The site on this target, a bacterial four-helix bundle protein, posed a mixed chemical problem. Exposed aromatic and aliphatic side chains lay among lysines and arginines, spread over helices, a loop and both ends of the chain. A binder had to cover the greasy surfaces while accommodating the charges and polar groups beside them.

Target sequence: MKIEKFEDLISWQESRKLNKSIYELTNSFILKDRDLSQQIRRASVSVMANIAEGFMRFGFKERKQFYTMSRSSLSELKSHFYIVLDLKLINQSDFDLIIQQIDIVGKLLSGMIRSIARYH

Starting sequence of the 93-residue minibinder: MKKFSADSDPDDVIRDAFRVLDENPDVTLDDVLLELSGVLRRYRRAGRGTKKLEYGILDVIALFGLIPGADEYDLDWTDEEFDEFVERFRRYR

In silico complex, binder last:
């Protein structure tokens, strides 16, 4: 496995898959709640973008800053989905699936952040 | 990387790997994993416990967003199983 560009990161690849799922899922309820849907999409795009930006930084301190911002956006995204569930805009099955994708990205982000923090 | 022996502290080995990656943009994950595998083999020959070094190697891989953090793993693996796992992340032809 070659790591030369941000597209090579599994964390980025999983965030891309998540973002695709987010857009597909919010299509089903955006006409019912446009503001919530747009906030969810903004948070999801931010997760993906901050991983890419962090990777392109020289120096692990700057990388950690961007990865931390990505993790913050991911937490915001997860919080919004509890609202989506409470409003019954998606069913429990779709909620469980999107939370699984969020948690996969979260574990990968935490691995990157903790590794830098532990040894830098 | 500094030259490390079987007597070296695993934390010092891994910290140096991070320093090299941070300070040298031309050094790749593959370069560092090769050196770390060498140190791991020296630990094995000396009969030294390898768990701390193994978890540190996973932390190096996790730095590149390729696996969850090392604490997600219970390394109850043979030497061969661990080496095969690490080889997934090497530039191998």
């Amino acid at each position: 496995m070659k790591i030369e560009k941000f597209e090579d990161l599994i964390s980025w690849q999983e965030s891309r898959k998540l973002n695709k799922s987010i857009y597909e899922l919010t299509n089903s309820f955006i006409l019912k709640d446009r503001d919530l849907s747009q906030q969810i999409r903004r948070a999801s795009v931010s997760v993906m973008a901050n991983i890419a930006e962090g990777f392109m930084r020289f120096g692990f301190k700057e990388r950690k800053q961007f990865y931390t911002m990505s993790r913050s956006s991911l937490s915001e995204l997860k919080s919004h989905f509890y609202i989506v569930l409470d409003l019954k805009l998606i069913n429990q099955s779709d909620f469980d699936l999107i939370i699984q994708q969020i948690d996969i990205v979260g574990k990968l982000l935490s691995g990157m952040i903790r590794s830098i923090a532990r040894y830098h | 990387m500094k030259k490390f022996s079987a007597d070296s502290d695993p934390d010092d080995v891994i910290r140096d790997a991070f320093r090299v990656l941070d300070e040298n943009p031309d050094v790749t994950l593959d370069d560092v994993l090769l050196e770390l595998s060498g140190v791991l083999r020296r630990y094995r020959r000396a009969g030294r416990g390898t768990k701390k070094l193994e978890y540190g190697i996973l932390d190096v891989i996790a730095l590149f967003g390729l696996i969850p953090g090392a604490d997600e793993y219970d390394l109850d693996w043979t030497d061969e199983e661990f080496d095969e796992f690490v080889e997934r992340f090497r530039r191998y032809r």

Every structure and outcome described here came from a model's prediction, and none from an experiment. Each step made one or more replacements in the incumbent, the best design up to that point, and was judged against it.

The first step was L63F, in the binder's third helix, where the leucine packed against target F60 and I116. Relative to the incumbent, it was predicted to be detrimental to binding. The phenylalanine kept those partners and also reached target R63 and S115, but binder D22 lost its hydrogen bond to target H120. The larger ring may have nudged its neighbours out of position, so touching more of the target did not mean fitting it better. The leucine stayed.

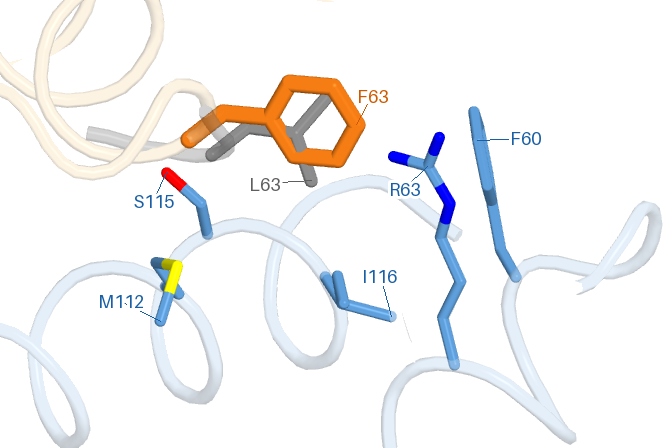
Binder L63F near target F60, R63, S115 and I116, with the old side chain in gray, the new one in orange and the target's residues in blue. These views use one predicted model apiece and draw its polar contacts as dashes; some don't hold up in repeat predictions, and the text doesn't count them.

Next came L21M, in the binder's first helix, at a leucine that rested on target F60. The computed verdict on binding was an improvement, and this design became the incumbent. Methionine lay against the same ring, and its unbranched, flexible chain perhaps followed the surface more comfortably. Elsewhere, binder R15 gained packing on target Y119 and binder D71 a salt bridge to target R118, while hydrogen bonds from binder D22 to target H120 and from binder D59 to target Y119 disappeared. The gain could therefore have come from a broader resettling.

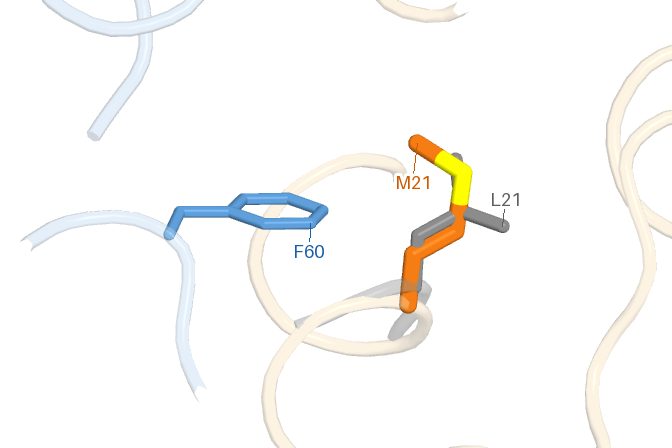
Binder L21M beside target F60.

The third step combined D22E and G65N. Binder D22, in the first helix, hydrogen-bonded to the backbone of target F60 and packed against that residue and H120. Binder G65, in the loop after the third helix, made backbone-to-backbone hydrogen bonds with target I10 and S11. Together the replacements sharply reduced predicted binding, and the pair was discarded. The model could no longer place the binder with confidence. Lengthening the acid or giving the glycine a side chain could each have spoiled a close polar contact, but this step could not separate them.

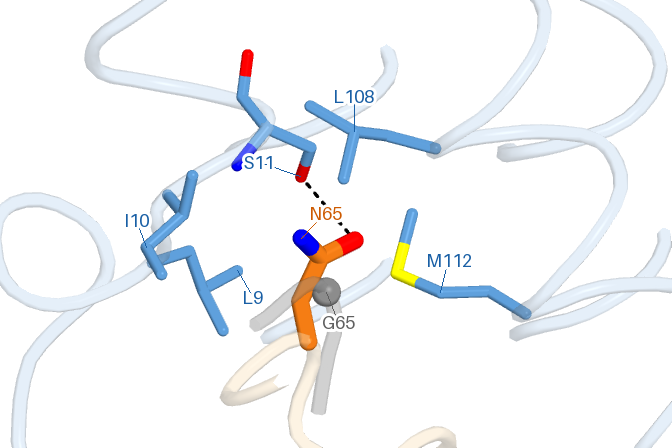
Binder G65N with target L9, I10, S11, L108 and M112.

L66I and R88Y followed. The binder's loop residue L66 nestled against target M1, I3 and I10, while its R88, in the fourth helix, only grazed target M1. In this double mutant, predicted binding was greatly diminished, and neither replacement was kept. The tyrosine packed on target M1 and formed a backbone hydrogen bond with it, whereas the isoleucine held target M1 and I10 but lost I3. Branching next to the backbone may have suited this patch poorly, although the tyrosine could also have been responsible.

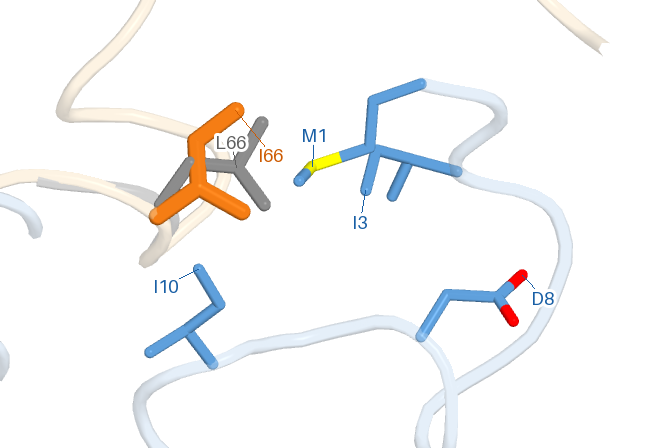
Binder L66I with target M1, I3, D8 and I10.

R15Y changed an arginine in the binder's first helix that lay against target Y119. Introduced into the incumbent, it produced a large loss in computed binding and was dropped. The new ring still packed on target Y119, but the salt bridge between binder D71 and target R118 was gone. These contacts did little to explain so large a loss.

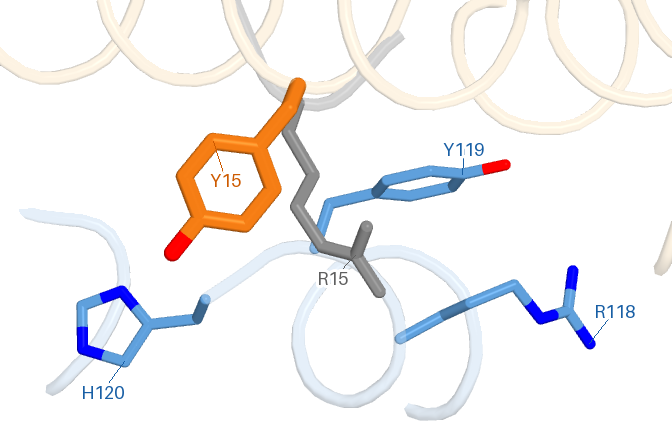
Binder R15Y beside target R118, Y119 and H120.

The sixth step paired D11E with D59A. Binder D11, in the first helix, just brushed target Y119. Binder D59, in the third, formed a salt bridge with target R118, packed on target Y119 and hydrogen-bonded through its own backbone to target S115. The pair was predicted to benefit binding, and both replacements entered the incumbent.

The longer glutamate now paired with target R118, while the alanine preserved the packing and the backbone bond. Binder D71 lost its bridge to that arginine, and binder R15 ended up near it, positive against positive. Plausibly the glutamate supplied the countercharge while the alanine spared an acid the cost of shedding water at the interface. Neither was tested alone, so the credit belonged to the pair.

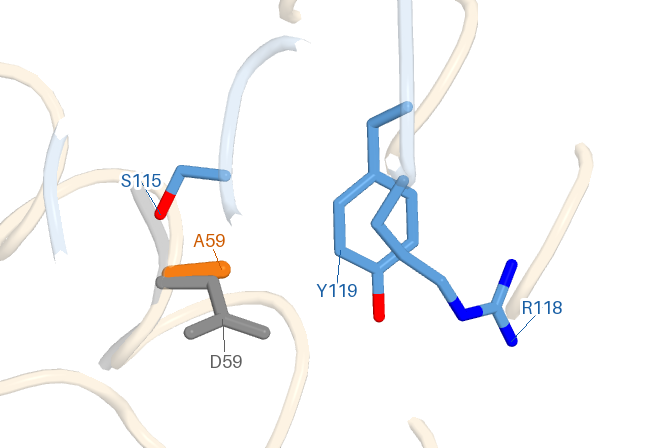
Binder D59A with target S115, R118 and Y119.

D22L returned to the binder aspartate that bonded to the backbone of target F60 and leaned on F60 and H120. This time the predicted verdict was much weaker binding, and the aspartate remained. No reliable pose emerged. Leucine is close to aspartate in shape but cannot accept a hydrogen bond with its side chain, which suggested that the polar link mattered. The earlier glutamate result fitted a need for a short acid, though that replacement had not been made alone.

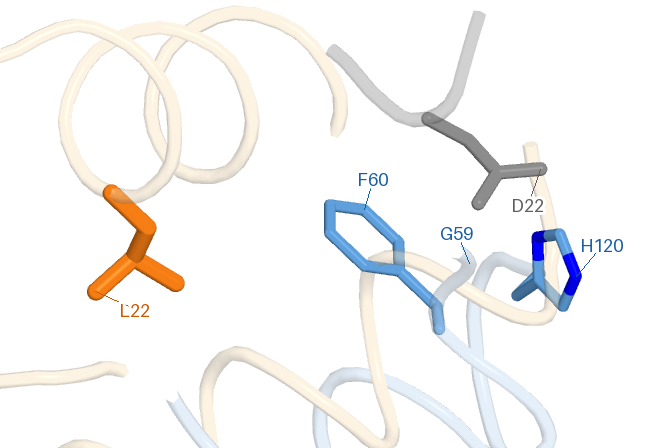
Binder D22L, laid onto the earlier design's pose, with target G59, F60 and H120.

R91Y altered the binder's C-terminal tail, where the arginine sat close to the like charge of target K2. Its effect was to boost predicted binding, and it was carried forward. The tyrosine packed against target M1 and K2. It probably helped both by removing a repulsion and by offering a flat ring to the methionine and to the hydrocarbon stem of the lysine.

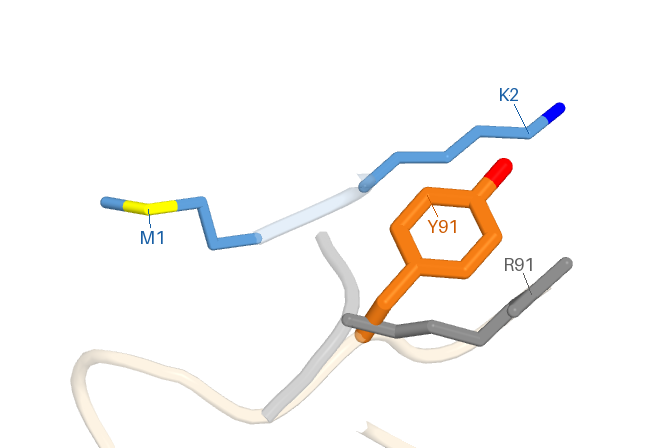
Binder R91Y beside target M1 and K2.

M21F then revisited the binder methionine that lay on target F60. The mutant's computed binding was strongly diminished, so methionine was retained. The phenylalanine still touched target F60, but neighbouring binder D22 lost its hydrogen bond to that residue's backbone and its packing on target H120. Binder R15 also drew away from target R118. Taken together, leucine, methionine and phenylalanine suggested a position that rewarded a pliable side chain and had little room for a rigid ring.

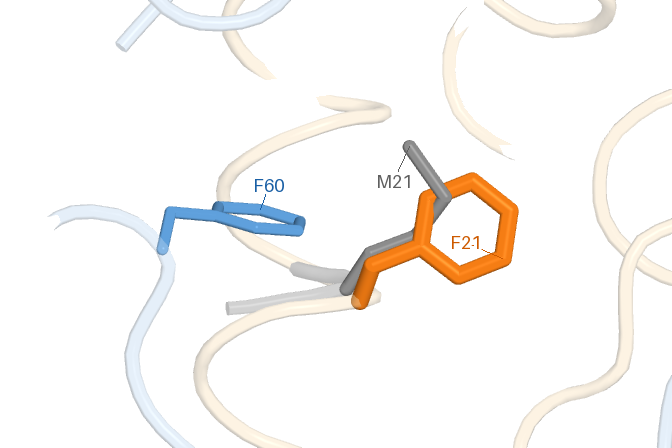
Binder M21F against target F60.

The tenth step, G65F, replaced the binder's loop glycine, whose backbone bonded to that of target I10 and S11. It brought a large loss in predicted binding and was rejected. The complex had no dependable arrangement. Glycine allows backbones to approach closely and adopts angles that are costly for other residues, and phenylalanine could have forfeited either advantage.

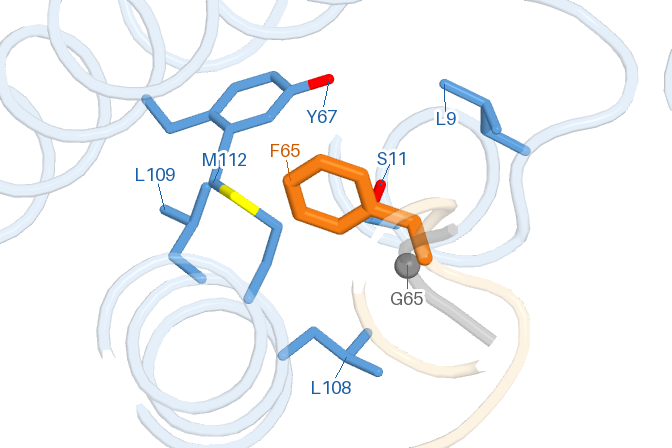
Binder G65F among target L9, S11, Y67, L108, L109 and M112.

P25V changed the proline in the loop after the binder's first helix, which rested on target F58. The model judged it highly detrimental to binding, and the proline stayed. Valine made no consistent contact with the target, and binder F89 lost its packing on target M1. Proline both stiffens a loop and sits well against aromatic rings, so the replacement probably gave up a well-positioned contact.

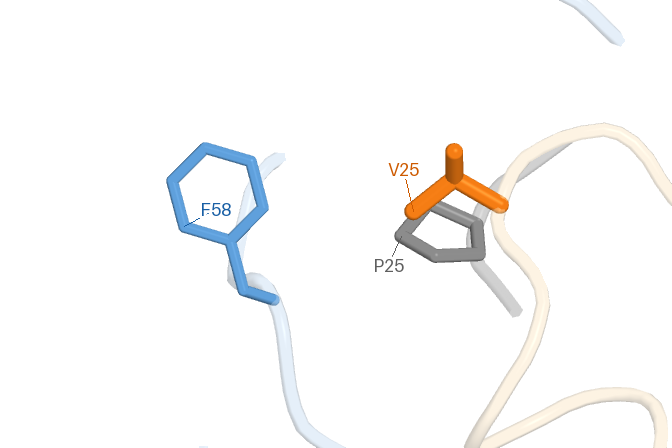
Binder P25V near target F58.

G65N was then tried by itself, again at the binder glycine that met the backbone of target I10 and S11. Predicted binding worsened severely, leaving the incumbent unchanged. Once more the model found no convincing pose. This replacement alone could thus have accounted for the result of the third step. Since a modest polar side chain fared like a large aromatic one, the likely requirement was glycine itself.

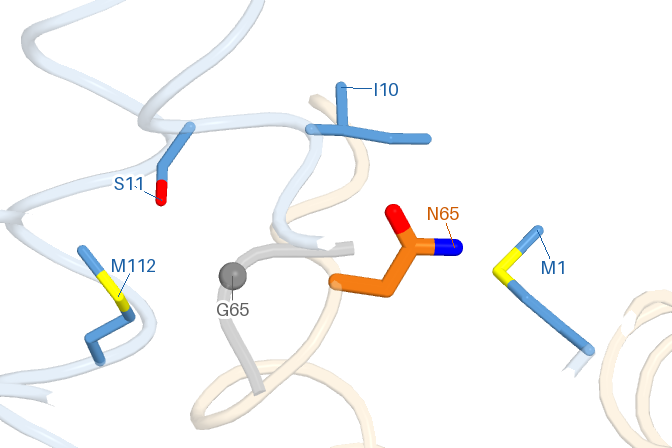
Binder G65N, superimposed on the earlier design's pose, with target M1, I10, S11 and M112.

A62V and L66M came together. Binder A62, in the third helix, sat against target G111, and binder L66 covered target M1, I3 and I10. The combination cut computed binding drastically and was set aside. The binder's position became uncertain. An alanine facing a glycine lets helices pack closely, so valine may have wedged them apart, but the methionine's share could not be separated out.

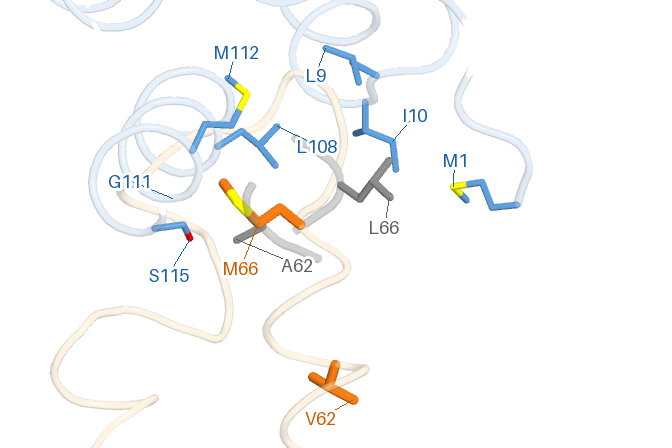
Binder A62V and L66M, laid onto the earlier design's pose, with target M1, I10, L108, G111 and M112.

L66F put a ring in place of the same binder leucine, with its contacts to target M1, I3 and I10. Modelled binding was greatly diminished, and leucine was kept. The phenylalanine touched the same residues, so the contacts alone gave no explanation. A preference for leucine's particular shape would fit all the variants here, although only this one isolated the position.

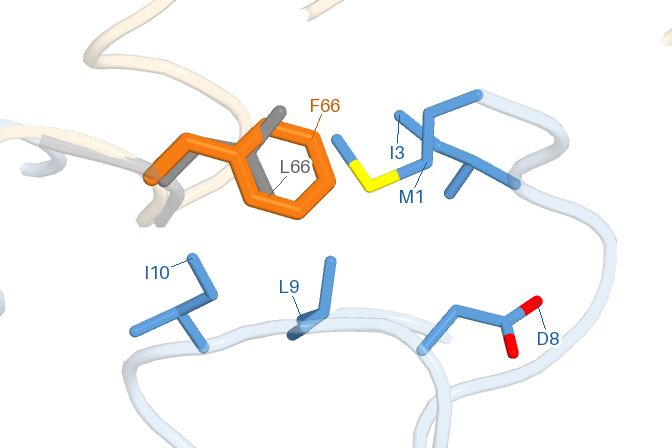
Binder L66F with target M1, I3, D8, L9 and I10.

F64V shrank a residue at the end of the binder's third helix that packed on target I3. It produced a large predicted loss in binding and was not adopted. Valine still reached target I3, but the binder shifted on the target, and its Y91 came away from target M1 and K2. The ring's bulk had apparently helped set the binder's orientation.

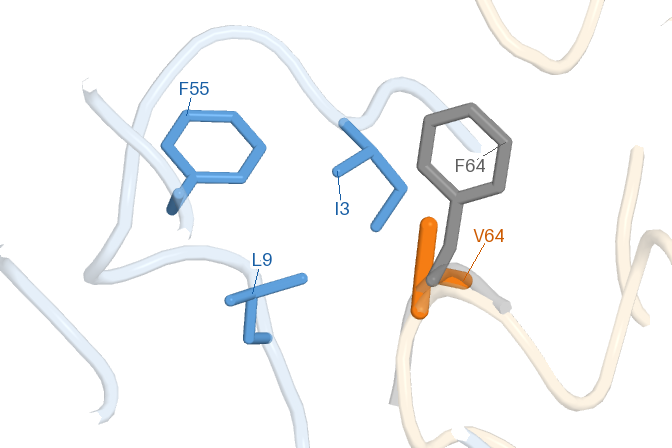
Binder F64V with target I3, L9 and F55.

F89L, in the binder's fourth helix, replaced a residue that packed on target M1 and shared a backbone hydrogen bond with it. It was expected to be detrimental to binding, so phenylalanine remained. The leucine scarcely reached target M1, which instead met binder L29, D30 and L33, while binder Y91 lost its hold on target M1 and K2. The target's N-terminus seemed to have found another resting place that did not repay the loss.

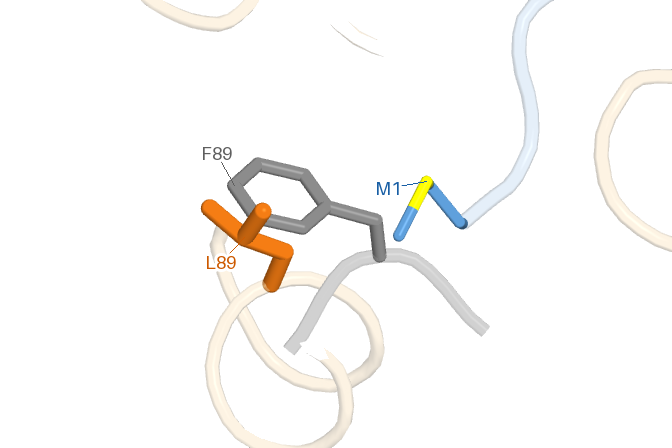
Binder F89L near target M1.

Another step joined G56Y with Y91W. Binder G56, in the third helix, was only in glancing contact with target Y119, and binder Y91 lay on target M1 and K2. The computed verdict was far poorer binding, and both replacements were discarded. No trustworthy pose was obtained. Tyrosine may have crowded the space beside target Y119, or tryptophan may have fitted the tail poorly, and the step could not say which.

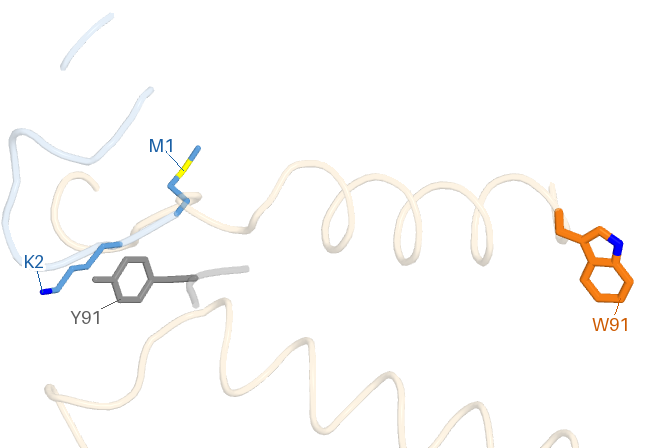
Binder Y91W, superimposed on the earlier design's pose, with target M1 and K2.

The best design overall was the incumbent carrying D11E, L21M, D59A and R91Y. It was predicted to bind far better than the starting design, with a confidently modelled interface.

Final sequence: MKKFSADSDPEDVIRDAFRVMDENPDVTLDDVLLELSGVLRRYRRAGRGTKKLEYGILAVIALFGLIPGADEYDLDWTDEEFDEFVERFRYYR

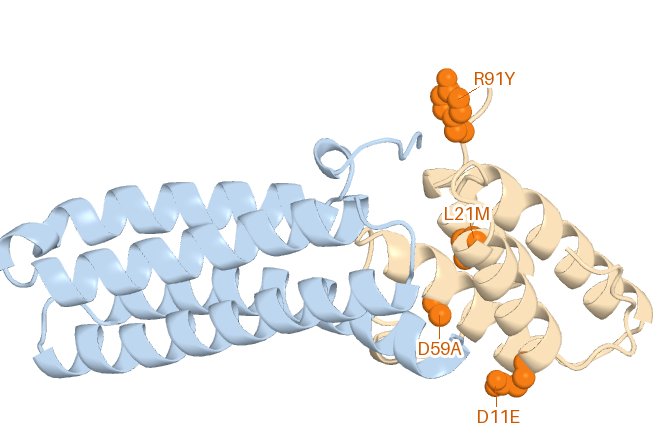
The whole final complex, with the target in pale blue, the binder in pale orange and the side chains that differ from the start as orange spheres.

The predictions favored a binder that covered the target's greasy patches with closely fitted side chains. Around target F58 and F60, that meant proline at binder position 25, flexible methionine at 21, leucine at 63 and a short hydrogen-bonding acid at 22. Target Y119 was covered by binder I14, R15, F18, Y55 and A59, and glutamate at 11 to meet target R118 was favored in combination with that alanine. Near the target's N-terminus, the preferred binder residues were glycine at 65 for backbone pairing, leucine at 66, phenylalanines at 64 and 89, and tyrosine at 91. Alanine at binder 62, opposite target G111, also appeared worth keeping, on less direct evidence.

The predictions disfavored any side chain tried at binder position 65, new rings at 15, 21, 63 or 66, smaller residues at 64 or 89, removal of the acid at 22 or the proline at 25, and a positive charge beside target K2. Throughout, added contacts appeared to count for less than preserving the backbone hydrogen bonds and the close fit around them.